Scientist: The site on this Streptomyces Tetracyclin repressor-like C-terminal domain-containing protein mixes greasy helical surfaces with charged side chains and loops. How does a minibinder cover the former while accommodating the latter?

The target is: MLSQVEADLAFPGARHPSPGGDLSEADLSVPDSGSLREDLTILATELCRYMSTPLGLAVAQLLSWPAKDPAVTEMQTEVWRDRIASAAKVVEQAIDRGEAPQDTDPRLIIELLIAPIHWRVLVLNEQLEPDLPAKLAQAVMDGVQRPR

The starting binder is: MSKKKKKKDLKELYEDLKEQYKEMKENFKLLAEEFKEIEKILEEREKDDEISEEERKKIRKRMKRYRLMKKLIEEVDEEAQRAIERLEKIVNQ

Co-folded model of the target and the binder:
């Protein structure tokens, strides 16, 4: 039986198949409300909730640790890439339905959404305020919808 | 700030850091046990004759990931312990 920790190594808020199922990243489900703003808000809300728990904080600390062993740093990079790629599906869905421009960079959008959360928790040691997810989603959406 | 007050303040910082590290170490211990259990489950699945070689390769990749996560916990613990020991020496001079 696979634990919630394995699910949490994927992006928080993504759903994994049952413990006996396929462990592939391709089976993760992400929000698909029909609204990019809503989906980004859901993702950021779940990340904030997760990082406010002791185990969520511990996972974030490990993945952000400046490790010395190259095999470990490669593993950390792969986990981050997998997490971002999974979450980026909400942006890809928005592009597919015409809500975001075709030249939108899904990876960059997710990075802009989540980096401030990690910064506040891991660097500034701050508590995350309840309205932060909505503020970040709004700021990111302003960038997506800006001409050019 | 006098030498005595600065040393007293440093001793208080040392004690605070020890307590913070103790809490972090407890959480890392829980994570390491979870990683160990996940590896055990994956090892049994890897030996299942009914899975494809593609699935077996994915399982081996997942197992390596958890082994490396446990190695990372060990590295963090060692570095934190060394930092605490160094600070203890300074405080007790």
């Amino acid at each position: 039986m696979l634990s919630q920790v394995e699910a949490d190594l994927a992006f928080p808020g993504a759903r994994h198949p049952s413990p006996g199922g396929d462990l592939s990243e391709a089976d993760l489900s992400v929000p698909d409300s029909g609204s990019l703003r809503e989906d980004l808000t859901i993702l950021a809300t779940e990340l904030c909730r997760y990082m406010s728990t002791p185990l969520g904080l511990a996972v974030a600390q490990l993945l952000s640790w400046p490790a010395k062993d190259p095999a470990v740093t490669e593993m950390q990079t792969e986990v981050w890439r997998d997490r971002i790629a999974s979450a980026a599906k909400v942006v890809e869905q928005a592009i597919d339905r015409g809500e975001a421009p075709q030249d939108t960079d899904p990876r960059l959008i997710i990075e802009l959404l989540i980096a401030p959360i990690h910064w506040r928790v891991l660097v500034l040691n701050e508590q995350l305020e309840p309205d932060l997810p909505a503020k970040l989603a709004q700021a990111v959406m302003d960038g997506v919808q800006r001409p050019r | 700030m006098s030498k005595k007050k600065k040393k007293k303040d440093l001793k208080e910082l040392y004690e605070d850091l020890k307590e913070q590290y103790k809490e972090m170490k407890e959480n890392f211990k829980l994570l390491a046990e979870e990683f160990k259990e996940i590896e055990k489950i994956l090892e049994e699945r890897e030996k299942d004759d009914e899975i494809s070689e593609e699935e077996r390769k994915k399982i081996r990749k997942r197992m390596k990931r958890y082994r490396l996560m446990k190695k990372l916990i060990e590295e963090v613990d060692e570095e934190a312990q060394r930092a605490i020991e160094r600070l203890e020496k300074i405080v007790n001079q």

Colleague: It lays two helices across the site, with its F28, M69 and L72 against target L62. All structures and effects here are predictions, with no measurements behind them. Substitutions are always in the binder, and each mutant is built on and compared with the reference, the best design so far.

Scientist: Is I38N/E75K expected to increase affinity?

Colleague: No change is expected. Position 38 trades packing on target E6 for contact with L2 and hydrogen bonds to S3. K75 loses the glutamate's contacts with target A67 and the K68 backbone. Gains and losses may cancel, and the starting design stays the reference.

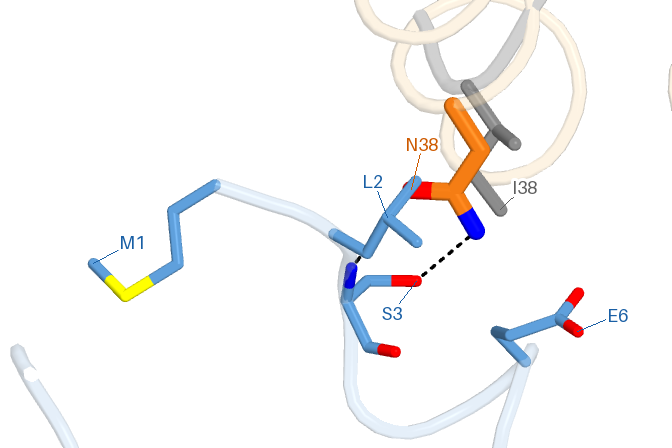
I38N near target L2, S3 and E6, with the old side chain gray, the new one orange and target residues blue. Each close-up shows one of several predicted models, with close polar atoms joined by dashes; only those that persist from model to model count as bonds in the text.

Scientist: Would L31A/V76A hurt binding?

Colleague: No, it should help, and it becomes the reference. L31 lay against target V5, L55, A58 and V59, whereas alanine only grazes L55 and A58. A76 still meets target W65, which binder M24 now reaches too. Smaller side chains may let the helices settle better, though neither substitution can take the credit alone.

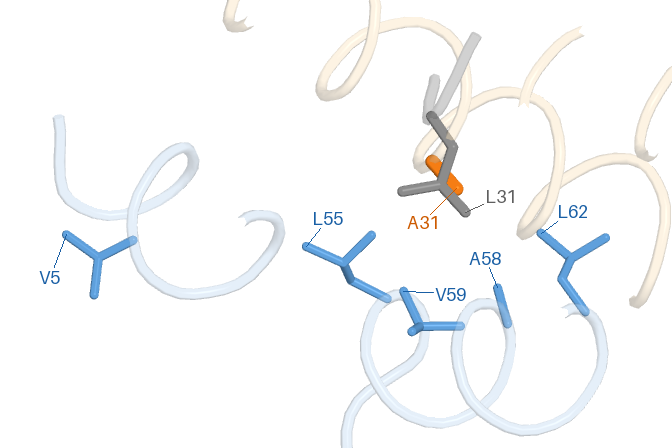
L31A beside target V5, L55, A58 and V59.

Scientist: Briefly, what is the expected effect of E55H/Y66W/E75N?

Colleague: Essentially none. H55 gains a hydrogen bond to target D22. W66 keeps contact with target L9 and adds E6, but loses the tyrosine's hydrogen bond to D8. N75 removes a negative charge near target D69 without making a lasting contact. We keep the reference.

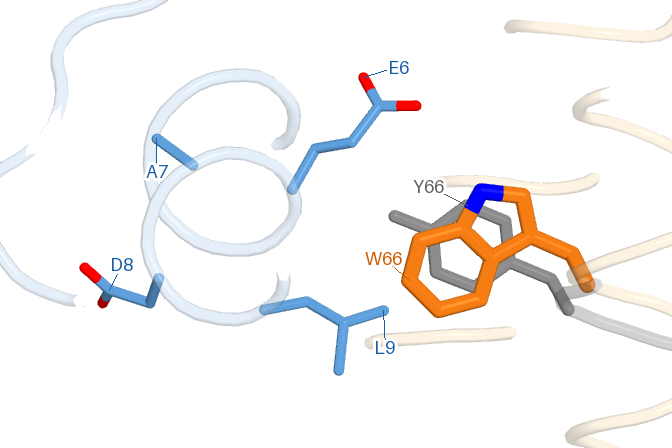
Y66W with target E6, D8 and L9.

Scientist: Does R45K/R62L strengthen binding?

Colleague: No, predicted binding stays about the same. Position 45 goes from brushing target D22 to resting on L23, while position 62 lets go of L23. One contact with that loop replaces another, and neither substitution is kept.

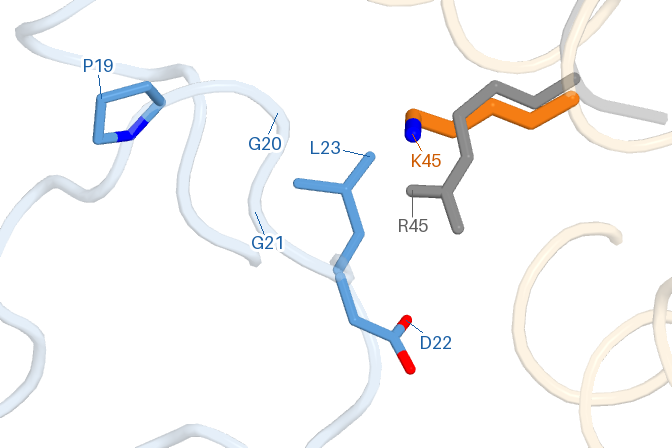
R45K by target D22 and L23.

Scientist: True or false: R65Y/A76L/E79W would outperform the reference.

Colleague: False, it is predicted to do far worse. Y65 keeps contact with target M75 and V79 and hydrogen-bonds to E78, but the arginine's salt bridges to E78 and D82 disappear. L76 and W79 both lie against target W65, which loses its hydrogen bond from binder E79 and its contact with binder M24. Crowding there or lost polar pairing could be responsible.

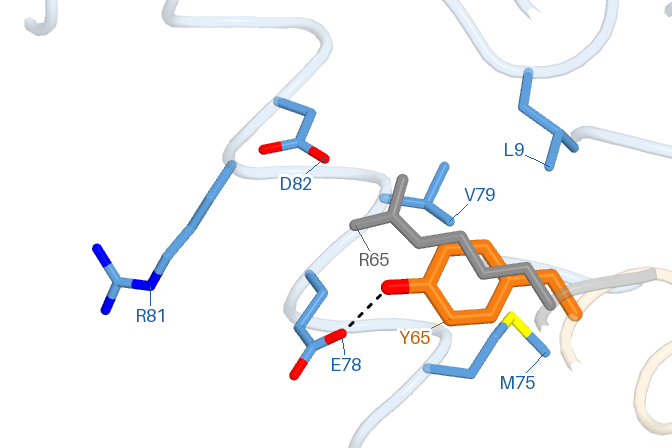
R65Y among target M75, E78, V79 and D82.

Scientist: Is A31R/R45Q/A76R expected to raise affinity?

Colleague: No, a large decrease is expected. R31 presses on target L55 and A58, and Q45 loses a faint contact with D22. R76 hydrogen-bonds to the backbone of target L62 and W65, but binder M24 and L72 lose W65. Long, charged side chains may fit poorly in these greasy spots.

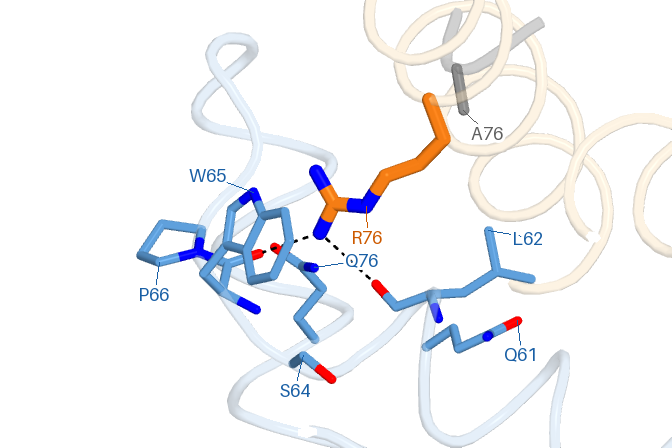
A76R next to target L62 and W65.

Scientist: Would E34Q/E55M/R62V weaken the interaction?

Colleague: Likely no real effect, so the reference stands. Q34 gives up contact with target L55, M55 settles against L23, and position 62 moves from L23 to E6. These look like interchangeable contacts at the rim.

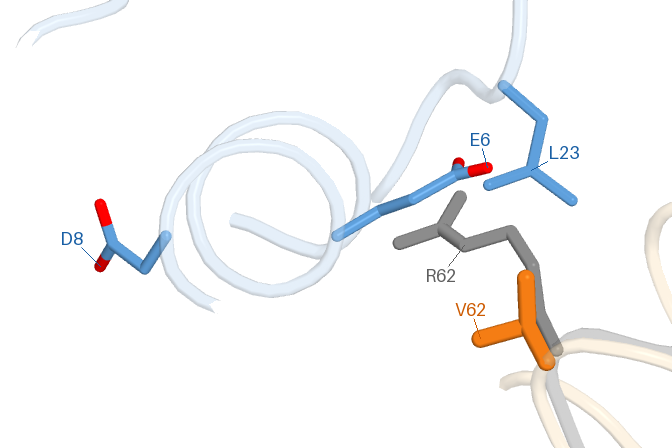
R62V with target E6 and L23.

Scientist: In short, what should L17I/R45L/E75Q do?

Colleague: No effect is expected, and it isn't carried forward. Position 17 stays clear of the target, and L45 only skims target L2 and L23. Q75 rests on target A67 and removes the like charge near D69, so that repulsion seems to cost little.

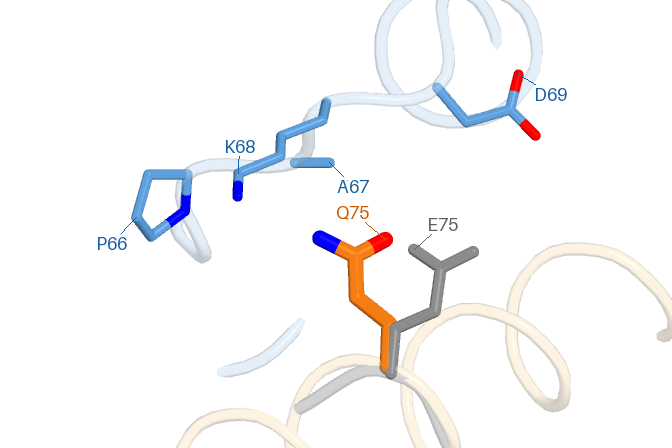
E75Q near target A67 and D69.

Scientist: Does L72F/E79Q tighten binding?

Colleague: No, predicted binding gets much weaker. F72 keeps the leucine's contacts with target L62, W65 and V72 and adds A67. Q79 loses the glutamate's hydrogen bond to target W65 and hardly reaches it. The phenyl ring may be too bulky, or that bond may matter; this mutant cannot separate the two.

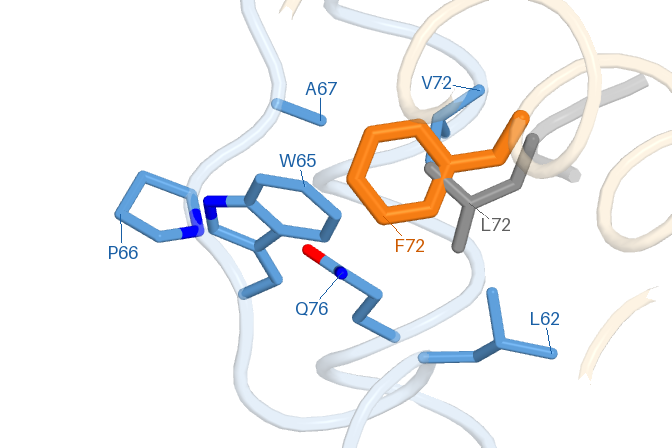
L72F among target L62, W65, A67 and V72.

Scientist: True or false: L30I/R45K/I73V would beat the reference.

Colleague: True, according to the prediction, and it becomes the new reference. I30 keeps target L55 and adds P54, V73 still meets L62 with a smaller side chain, and K45 has no lasting contact. R45K was in an earlier tie, so a better hydrophobic fit at 30 or 73 seems likelier, though neither is isolated.

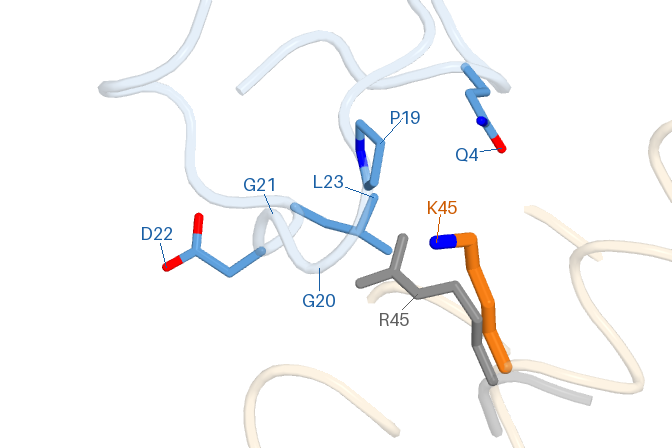
R45K near target D22 and L23.

Scientist: Is E34Q/A76R expected to improve affinity?

Colleague: No, a steep drop is expected. Q34 touches target L55 just as glutamate did. R76 again bonds to the backbone of target L62 and W65, while binder M24, F28 and L72 all lose W65. E34Q was tolerated earlier and both A76R mutants fare badly, so I infer that arginine disrupts the packing around that tryptophan.

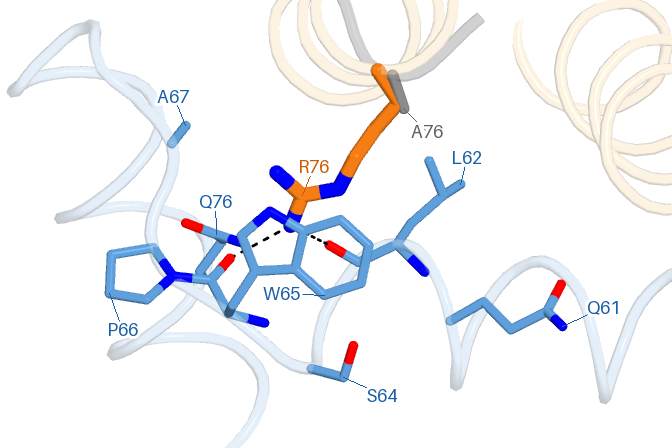
A76R against target L62 and W65.

Scientist: Would L42Y/R62L hurt?

Colleague: Probably no real effect, and the reference holds. L62 of the binder loses the arginine's salt bridge to target E6, while Y42 hydrogen-bonds to E6 from a previously idle position. The tyrosine may compensate, although earlier replacements of R62 were tolerated without it.

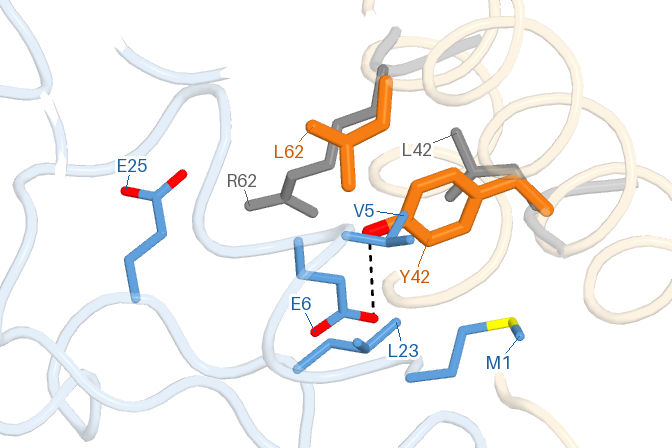
L42Y/R62L around target E6 and L23.

Scientist: What is the short verdict on I38K/K58R?

Colleague: No effect is expected. K38 keeps the isoleucine's contact with target V5 and adds a salt bridge to D8. R58 grazes target E25 as well as S24. Exposed charge pairs often gain little because water competes for them, which may apply here. Neither substitution stays.

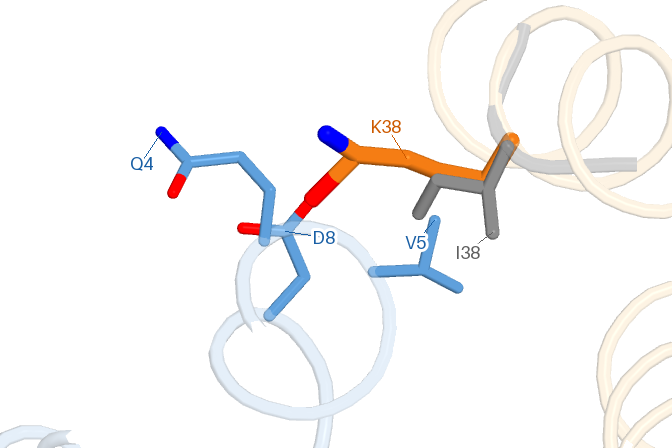
I38K with target V5 and D8.

Scientist: Does K71R/L72N strengthen binding?

Colleague: No, predicted binding is about level, leaving the reference unchanged. R71 preserves the salt bridge to target D69. N72 loses target W65 but still touches L62 and V72, and hydrogen-bonds to Q76 and the L62 backbone. Those bonds may offset the lost hydrophobic contact.

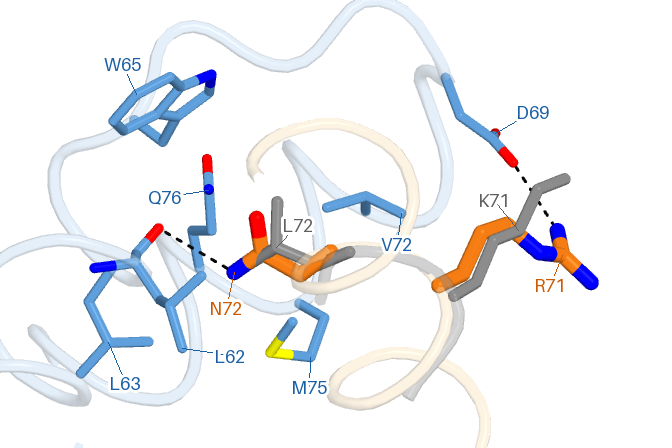
K71R/L72N among target L62, W65, D69, V72 and Q76.

Scientist: True or false: S2P/I38K/L42Y would outperform the reference.

Colleague: False, they are predicted to tie, so the reference remains. Positions 2 and 42 have no persistent target contact before or after. K38 loses target V5 and this time forms no salt bridge, suggesting that its pairing with D8 is unreliable.

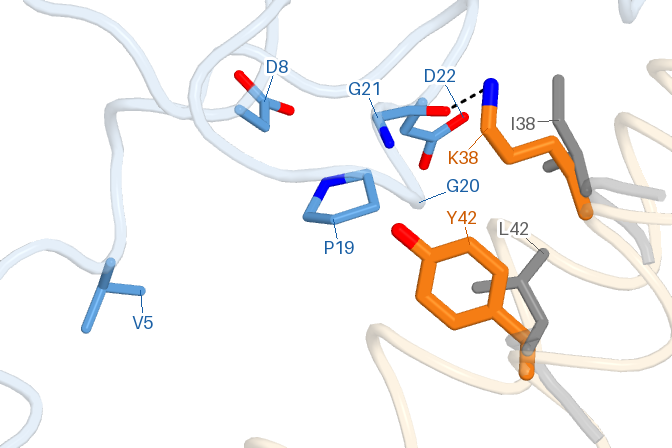
I38K/L42Y near target V5, D8 and D22.

Scientist: Is L42Y/R65I expected to increase affinity?

Colleague: No change is expected, and we keep the reference. Y42 now reaches target L23. I65 retains the arginine's packing on target M75 and V79 but loses the D82 salt bridge, while binder K61 pairs with target E78. A charge at 65 therefore seems dispensable.

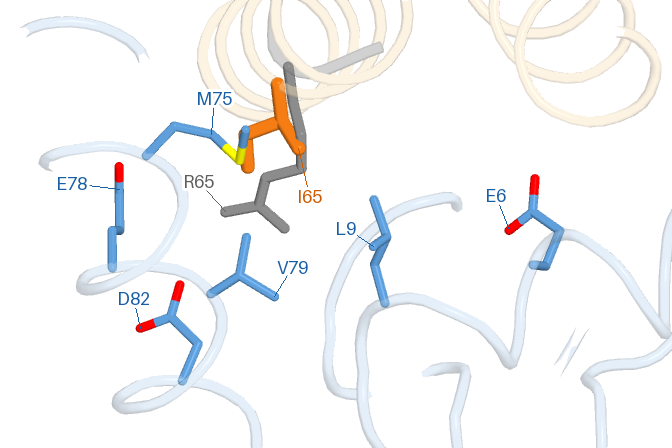
R65I with target M75, E78, V79 and D82.

Scientist: Would E34N/I38N/Y66H harm binding?

Colleague: Likely no real effect. N34 and N38 keep their respective contacts with target L55 and V5, and both hydrogen-bond to D8. H66 lies on target L9 as tyrosine did. This edge appears to accept polar side chains without rewarding them, and the reference stays.

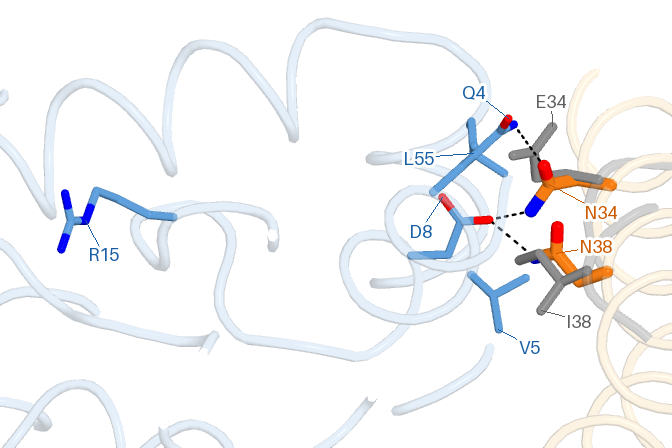
E34N/I38N beside target V5, D8 and L55.

Scientist: Does F35V/E79L make binding stronger?

Colleague: No, predicted binding is far weaker. F35 covered target V59 and L62, and valine reaches neither. L79 still touches target W65 but cannot hydrogen-bond to it. Either loss could explain the drop, though every mutant replacing E79 does badly.

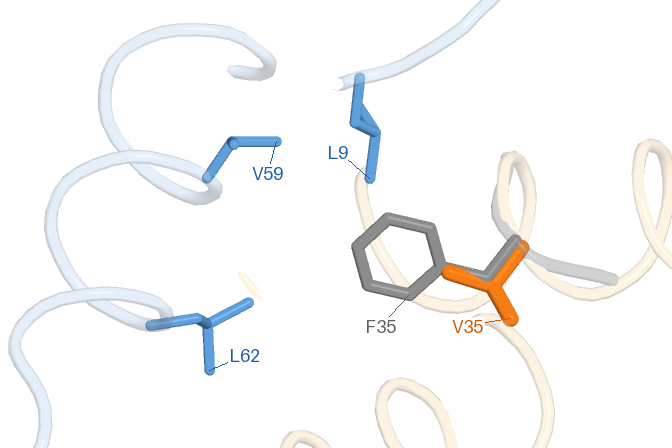
F35V facing target V59 and L62.

Scientist: Which design comes out best overall?

Colleague: The one carrying L30I/L31A/R45K/I73V/A76 in place of the starting residues, that is, L31A/V76A followed by L30I/R45K/I73V. It is predicted to bind better than the start, with a confidently modelled interface.

Its sequence is: MSKKKKKKDLKELYEDLKEQYKEMKENFKIAAEEFKEIEKILEEKEKDDEISEEERKKIRKRMKRYRLMKKLVEEADEEAQRAIERLEKIVNQ

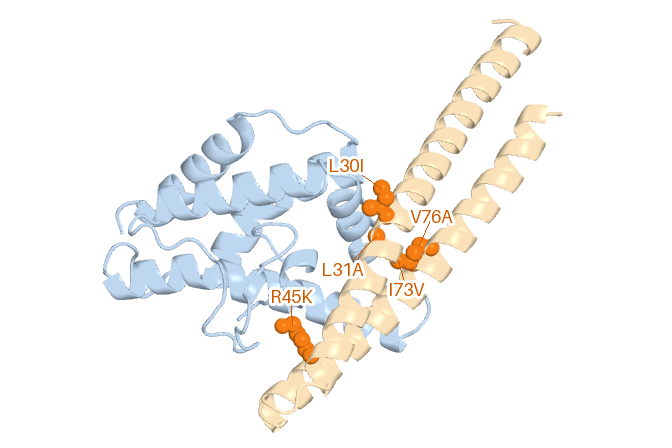
The final complex, with the target pale blue, the binder pale orange and side chains that differ from the start as orange spheres.

Scientist: So what does this target want from a binder?

Colleague: The predictions favor close hydrophobic packing without excess bulk. Binder F28, F35, L72 and V73 cover target L62, I30 sits on P54 and L55, and L68 and M69 meet M75. Target W65 is surrounded by binder M24, F28, L72, A76 and E79.

They favor alanine at 31 and 76, the large ring at 35, and glutamate at 79 to hydrogen-bond with target W65. Position 72 accepts leucine or asparagine, and 65 accepts arginine or isoleucine against target M75 and V79. Binder positions 34, 38, 42, 45, 55, 62, 66 and 75 tolerate varied chemistry, and extra polar contacts there bring no clear predicted gain.

Above all, avoid arginine at 76. Be wary too of leucine at 76, arginine at 31, tyrosine at 65, phenylalanine at 72, valine at 35 and replacing E79, although each appears only alongside other substitutions.